# Design review: a minibinder against an ApeA N-terminal domain-containing protein

The binder covers a mostly helical surface of its target, an ApeA N-terminal domain-containing protein from Gammaproteobacteria. This surface pairs a patch of nonpolar side chains with a more polar stretch that includes an aspartate. All structures and changes in binding described here are computed, and none has been confirmed by measurement.

Target sequence: MTPTEVSEWSKFCKLESSYGFASFGFHPSATHGDAYRFGARYSLTADLSTVAINGRTQNTSDGYAQLMKTVMAWGVVESYFSLHNIKIGHPIQRNLHLVPHYDVVKLTSLKSKLNNQQCFKFFTELKLHVNSSHQLAISDYLANPLGSYDVSYLFSAIRHVFAHGILTPHTGKVVPKVTVRICKVLIEFFLDIVSDEFGKKVRLHSNYASI

Starting binder, 94 residues: GDSYVVTVRWKMNDDPEEEAVREFSDAILADTLFSNLIRAGQVTAADAKDTDTFNFDVTLVRNLASGRRTRSRFTLEVAGGKIVSQKRYPPEDI

Predicted complex (target, then binder):
Amino acid sequence: MTPTEVSEWSKFCKLESSYGFASFGFHPSATHGDAYRFGARYSLTADLSTVAINGRTQNTSDGYAQLMKTVMAWGVVESYFSLHNIKIGHPIQRNLHLVPHYDVVKLTSLKSKLNNQQCFKFFTELKLHVNSSHQLAISDYLANPLGSYDVSYLFSAIRHVFAHGILTPHTGKVVPKVTVRICKVLIEFFLDIVSDEFGKKVRLHSNYASI
Amino acid sequence: GDSYVVTVRWKMNDDPEEEAVREFSDAILADTLFSNLIRAGQVTAADAKDTDTFNFDVTLVRNLASGRRTRSRFTLEVAGGKIVSQKRYPPEDI
């Protein structure tokens, strides 16, 4: 089984080798090394399936694996936007540069998958441990799960709390399979965005068809 | 078809004023961006230091296929590290 690659990765490597990184039109401060690190982080994150945790059930271990994968996946999103010299964690920049790339059909589906009582229990507890910007977004989600809140705050809230050692697969008194489901749908949504946007950038290369 | 334009302007301290404009054909994305920019301005204001000034203005213009145009707006001002003005304007025809 071969490693998962971000969209158009092989074409990117061939074009970069032949025409140089600058030929893609990323921000001048970004280097080819930054792009290869992004591709590697995407691949590693996409391929993370399980972790081995002594003395834990498989369900609990799967829950922790998905929480760890969420942290890694937000890092992949940050890595992609660093190719454009965008600090995607900055409140104003996140909204200006991430929301326009959402696919409305996928966004609607994601909100529907998060519209259930177990997800509400999870995020109600998560809200207690995040800063004000995440609290506001989670409050909007809980008030209207199908509303206009930004799902990226649900994603980054999981990363924030888990990295501080508070979050477990039983957050909100849910079973680990609920945590796994929440993480999987969010990870898929955001990794698809950066993969699709990277692939689009590669396909726009003037020599894409000839290489 | 309907079109939606979100504009944000902000100025922090002595930095030049910045502006960004985003256009959408979909109300969901436009409403999402508008609401979240309001929250981004509020968070930035809450994190302001004792000497900071911050001016923040975000609008959403809805251009409906019927020809009706409406504007929603939010403004916020920080002086001396404190919020001195914060206003959500009622949606209005334009």

In the starting model, the binder's V8, W10, A20, R22, L37 and F56 gather around target I92 and L96. Along the binder's first helix, L33 rests on target N95, A40 on P91 and I92, and V43 on S133, while R39 lies against L136 and forms a salt bridge with D140.

Each variant makes one replacement in the current lead, the best design so far, and is compared with it. Residues cited below with numbers under 60 belong to the binder, and those over 90 to the target.

## 1. F24L

If F24L is introduced, predicted binding falls sharply. F24, on the binder's second strand, has no stable target contact in the starting model, yet with leucine there the binder cannot be placed reliably. The contacts do not explain this, though the ring may help support the binding face. The starting design remains the current lead.

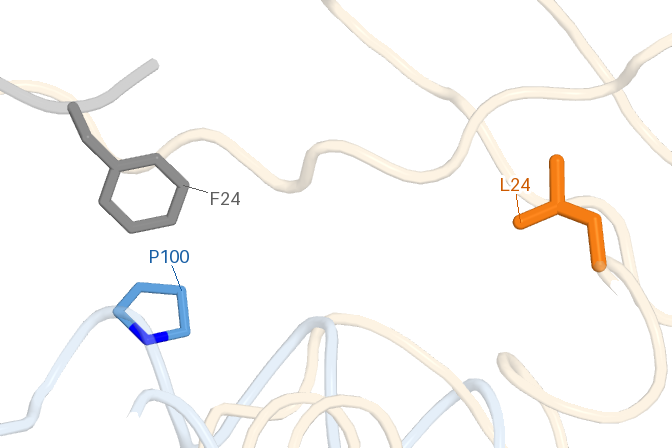
F24L laid onto the earlier pose near target P100, with the old side chain gray, the new one orange and target residues blue. The close-ups each come from a single predicted structure, whose polar contacts are dashed; the text counts only contacts that most of the models share.

## 2. M12K

The predicted binding call for M12K is a large gain. Position 12 is on the first strand, and neither methionine nor lysine holds a contact with the target. The benefit is presumably indirect, perhaps because a charged side chain suits this part of the fold better. M12K is carried forward, and this variant becomes the current lead.

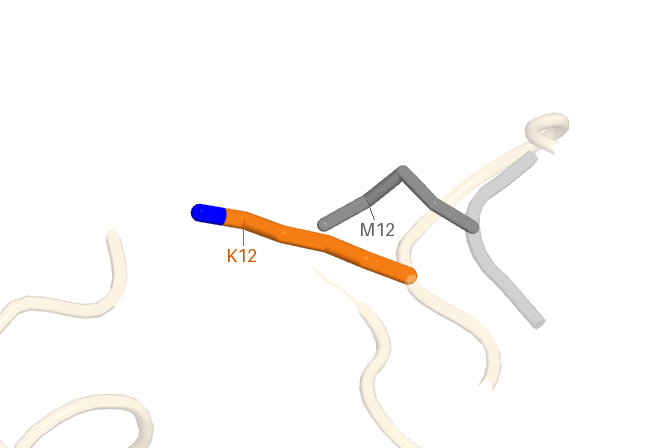
M12K, with no target residue close enough to draw.

## 3. I28E

For I28E, predicted affinity goes down. I28, in the first helix, sits against target V104. Glutamate gives up that contact for a salt bridge with target K111, and binder N36 gains a hydrogen bond to D150. Exposed polar contacts must compete with water, so these probably fail to repay the lost nonpolar packing. I28 stays.

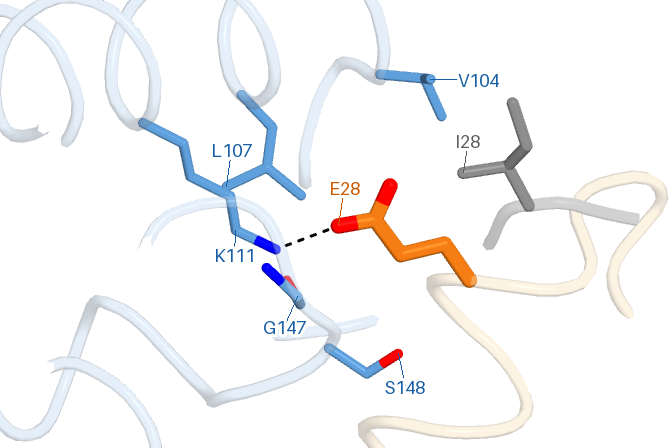
I28E among target V104, L107 and K111.

## 4. L37S

The expected effect of L37S on affinity is strongly detrimental. In the current lead, L37 reaches from the first helix to target I92 and L96. With serine, the model finds no dependable binding position. A small polar side chain likely leaves a gap where two nonpolar surfaces met. L37 is kept.

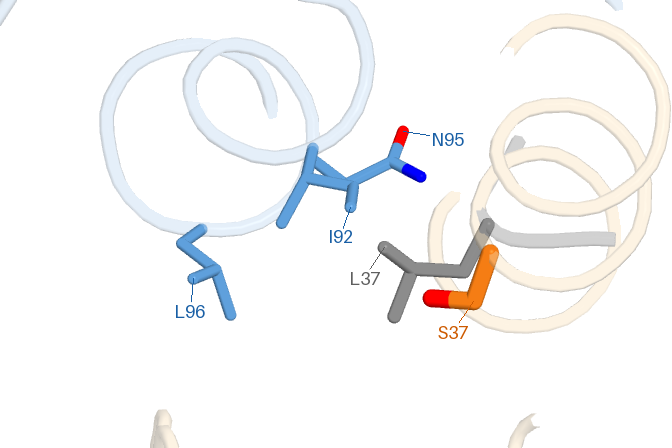
L37S beside target I92, N95 and L96.

## 5. R39E

With R39E in place, the computed verdict for binding is impairment. The helix residue R39 pairs with target D140. Glutamate touches L136, but it removes the salt bridge and puts a negative charge close to the aspartate. Lost attraction and added repulsion are the likely causes, and the replacement is dropped.

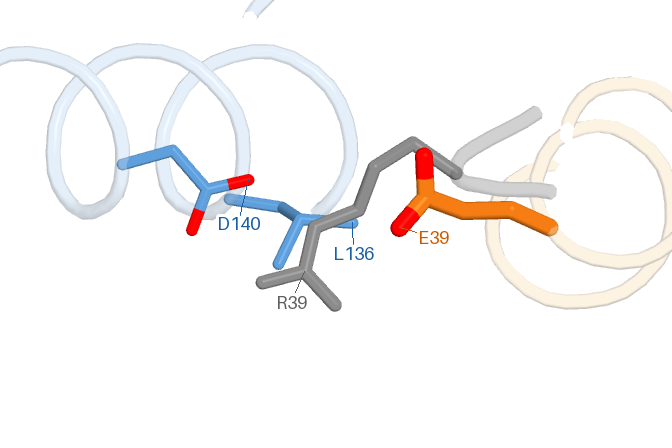
R39E with target L136 and D140.

## 6. V8E

The modelled call for V8E is a heavy loss of binding. V8 lies on the first strand and contacts target L96, whereas the glutamate variant has no reliable pose. Burying a carboxylate against a leucine is costly, and it may also unsettle the binder's own packing. The current lead keeps V8.

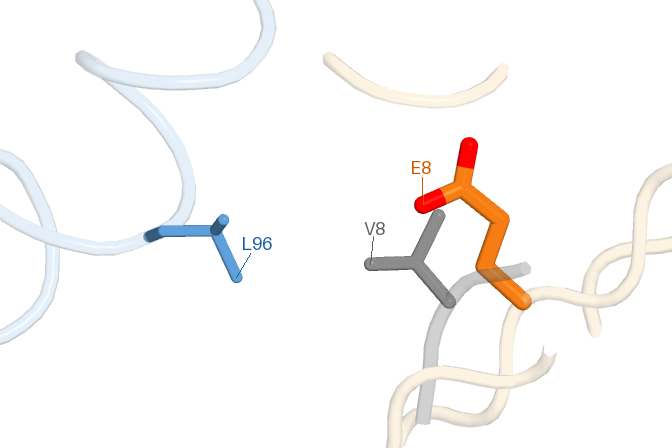
V8E next to target L96.

## 7. R39K

R39K sends predicted affinity steeply down. Lysine retains the positive charge but makes no lasting contact with target D140 or any other target residue, and the binder shifts position. Together with R39E, this suggests a need for arginine's reach and its flat, hydrogen-bonding guanidinium group. Charge cannot be the whole explanation, since lysine loses more than glutamate does. R39 stays.

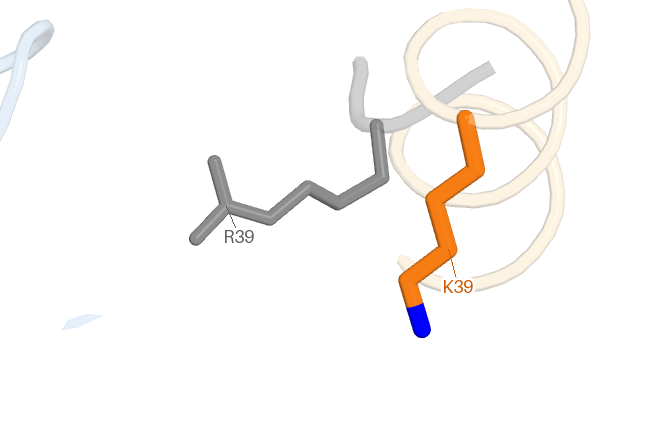
R39K with the old binder laid onto the new pose and no target residue near enough to show.

## 8. F24V

The computed effect of F24V on affinity is severely unfavorable. In the current lead, which carries K12, F24 rests against target P100. Valine loses that contact. Nearby, binder L33 picks up P100, and L37 gains N95 but lets go of L96. As with leucine, a smaller aliphatic group seems unable to stand in for the ring, so F24 is retained.

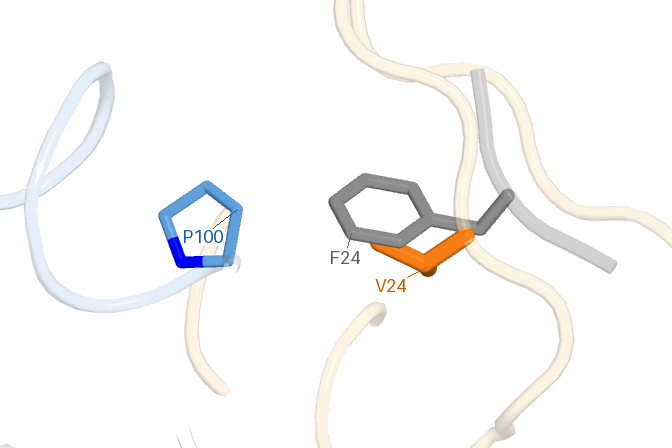
F24V opposite target P100.

## 9. R22V

If R22V is introduced, binding is predicted to stay about the same. R22, on the second strand, lies against target L96 and donates a hydrogen bond to its backbone. Valine loses both interactions and touches P100 instead. The hydrogen bond therefore looks dispensable, at least when some nonpolar contact remains. The current lead is unchanged.

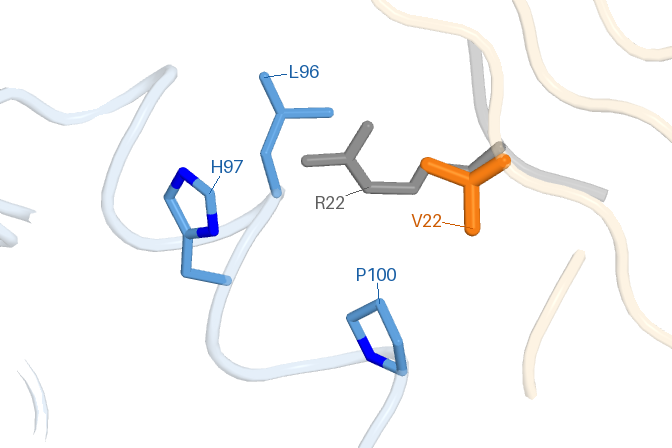
R22V near target L96, H97 and P100.

## 10. S35H

The predicted binding call for S35H is a gain. S35, in the first helix, only grazes target S148. Histidine forms hydrogen bonds with D140 and the S148 backbone, and it settles against S148 and Y149. Its ring offers both polar atoms and a flat packing surface, which plausibly lets it bridge a target helix and loop that serine is too short to span. The current lead now carries M12K+S35H.

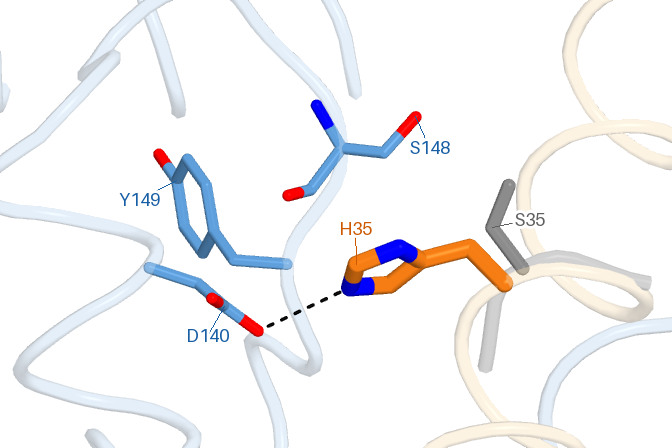
S35H with target D140, S148 and Y149.

## 11. A20W

For A20W, predicted affinity is essentially flat. A20, on the second strand, touches target L96. Tryptophan keeps that contact and extends to H97. There is evidently room for a large side chain, but the added surface brings no clear advantage. A20 stays.

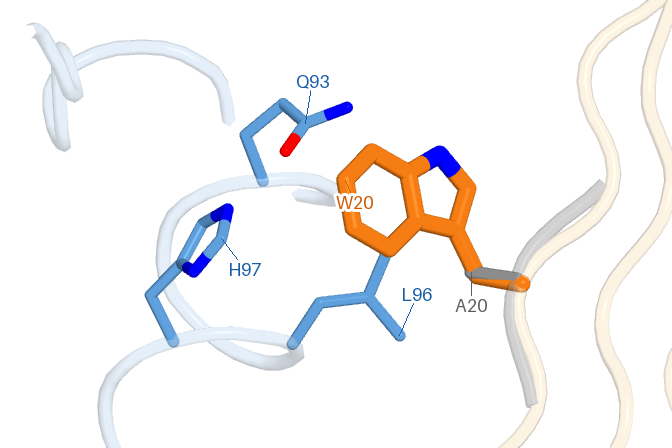
A20W alongside target Q93, L96 and H97.

## 12. L33A

The expected effect of L33A on affinity is a large reduction. L33, in the first helix, covers target N95 and V99, which alanine only brushes. Binder L37 gains contact with N95, but V8 and W10 lose L96, and I28 loses V104. The spread of these losses suggests that leucine's bulk helps seat the whole binding face. L33 is kept.

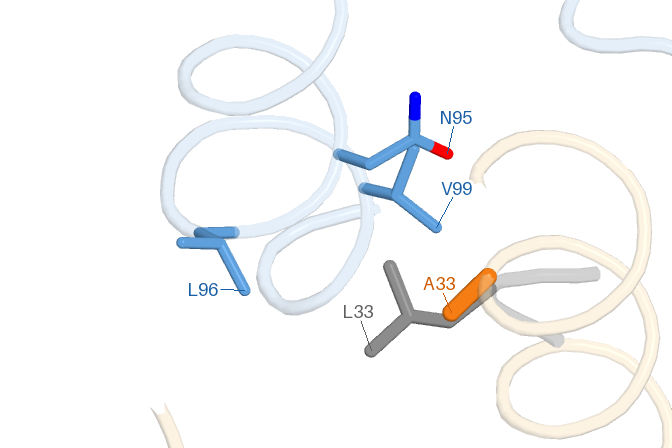
L33A facing target N95, L96 and V99.

## 13. L29F

With L29F in place, the computed verdict is much weaker binding. L29, also in the first helix, fits against target Y102 and V104. Phenylalanine holds neither contact, and the binder moves. Binder F54 meets I92, while R22 loses L96 and P100, and F24 loses P100. The larger, stiffer ring probably does not fit the space that leucine fills. The replacement is not adopted.

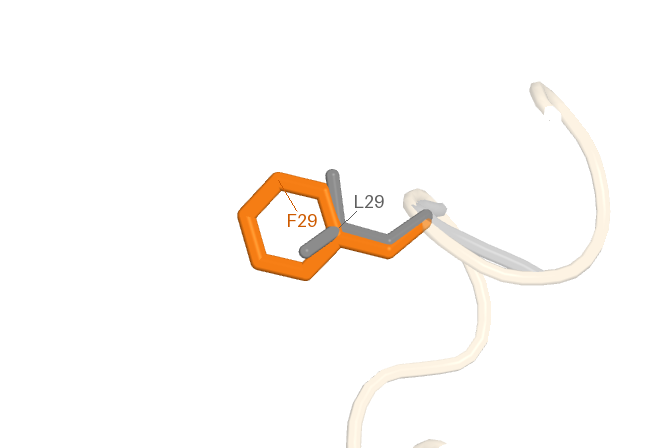
L29F with the old binder laid onto the new pose and no target residue within drawing range.

## 14. N55S

The modelled binding call for N55S is a loss. Neither side chain at this third-strand position has a persistent target contact, but contacts change along the binder's helix. H35 loses its hydrogen bond to the target S148 backbone and its packing against Y149. N36 exchanges its side-chain hydrogen bond to N95 for one from its own backbone, and gains bonds to the backbones of S148 and D150. The weakened H35 contacts may account for the result, although the link to position 55 is unclear. N55 stays.

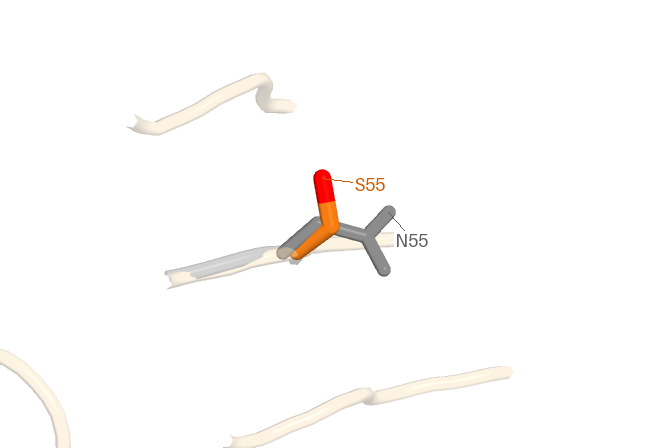
N55S, with no target residue in drawing range.

## 15. F24Q

F24Q takes predicted affinity far down. The second-strand phenylalanine contacts target P100, and with glutamine the binder has no trustworthy placement. Polar and aliphatic substitutes alike fail here, which points to the ring's size and shape. Because F24L fails in a design where F24 has no stable target contact, the ring may support the binder's structure as well. F24 is retained.

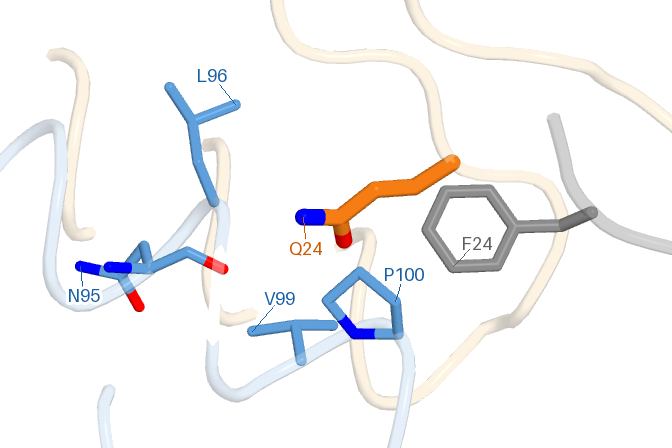
F24Q laid onto the earlier pose near target N95, L96, V99 and P100.

## 16. S25D

The expected effect of S25D on affinity is negligible. Position 25 lies in a binder loop, and neither serine nor aspartate engages the target consistently. The added charge probably faces solvent. The current lead keeps S25.

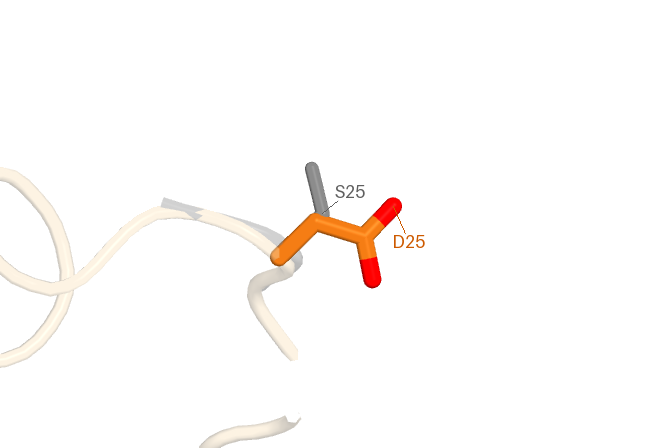
S25D, with no target residue nearby to display.

## What the predictions favor on this target

The best design overall is M12K+S35H. It is predicted to bind far better than the starting design, and its interface is modelled with confidence.

Final sequence: GDSYVVTVRWKKNDDPEEEAVREFSDAILADTLFHNLIRAGQVTAADAKDTDTFNFDVTLVRNLASGRRTRSRFTLEVAGGKIVSQKRYPPEDI

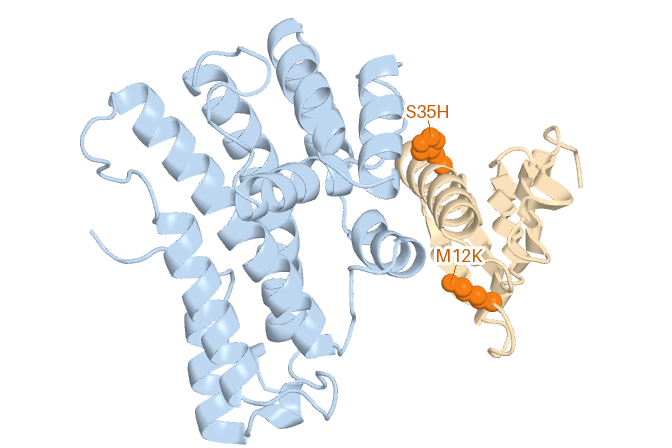
The final complex, with the target pale blue, the binder pale orange and the replaced side chains K12 and H35 as orange spheres.

The predictions favor close nonpolar packing over the target surface from I92 to V104. Binder V8 and L37 should stay hydrophobic at the I92/L96 patch, which W10 and F56 also cover, though those two are untested. The models also prefer leucine at 33 against N95 and V99, phenylalanine at 24 against P100, isoleucine at 28 against V104, and leucine at 29 against Y102 and V104.

Around target D140, they favor arginine at binder position 39 for the salt bridge, and histidine at 35 to link D140 with the S148/Y149 loop. Away from direct contact, they prefer lysine at 12 and asparagine at 55, for reasons that remain uncertain. A20W, R22V and S25D are each tolerated without a predicted benefit.

The changes to avoid, on these predictions, are polar or charged groups in the nonpolar patch, smaller side chains at 24 and 33, a bulky ring at 29, and either glutamate or lysine in place of R39.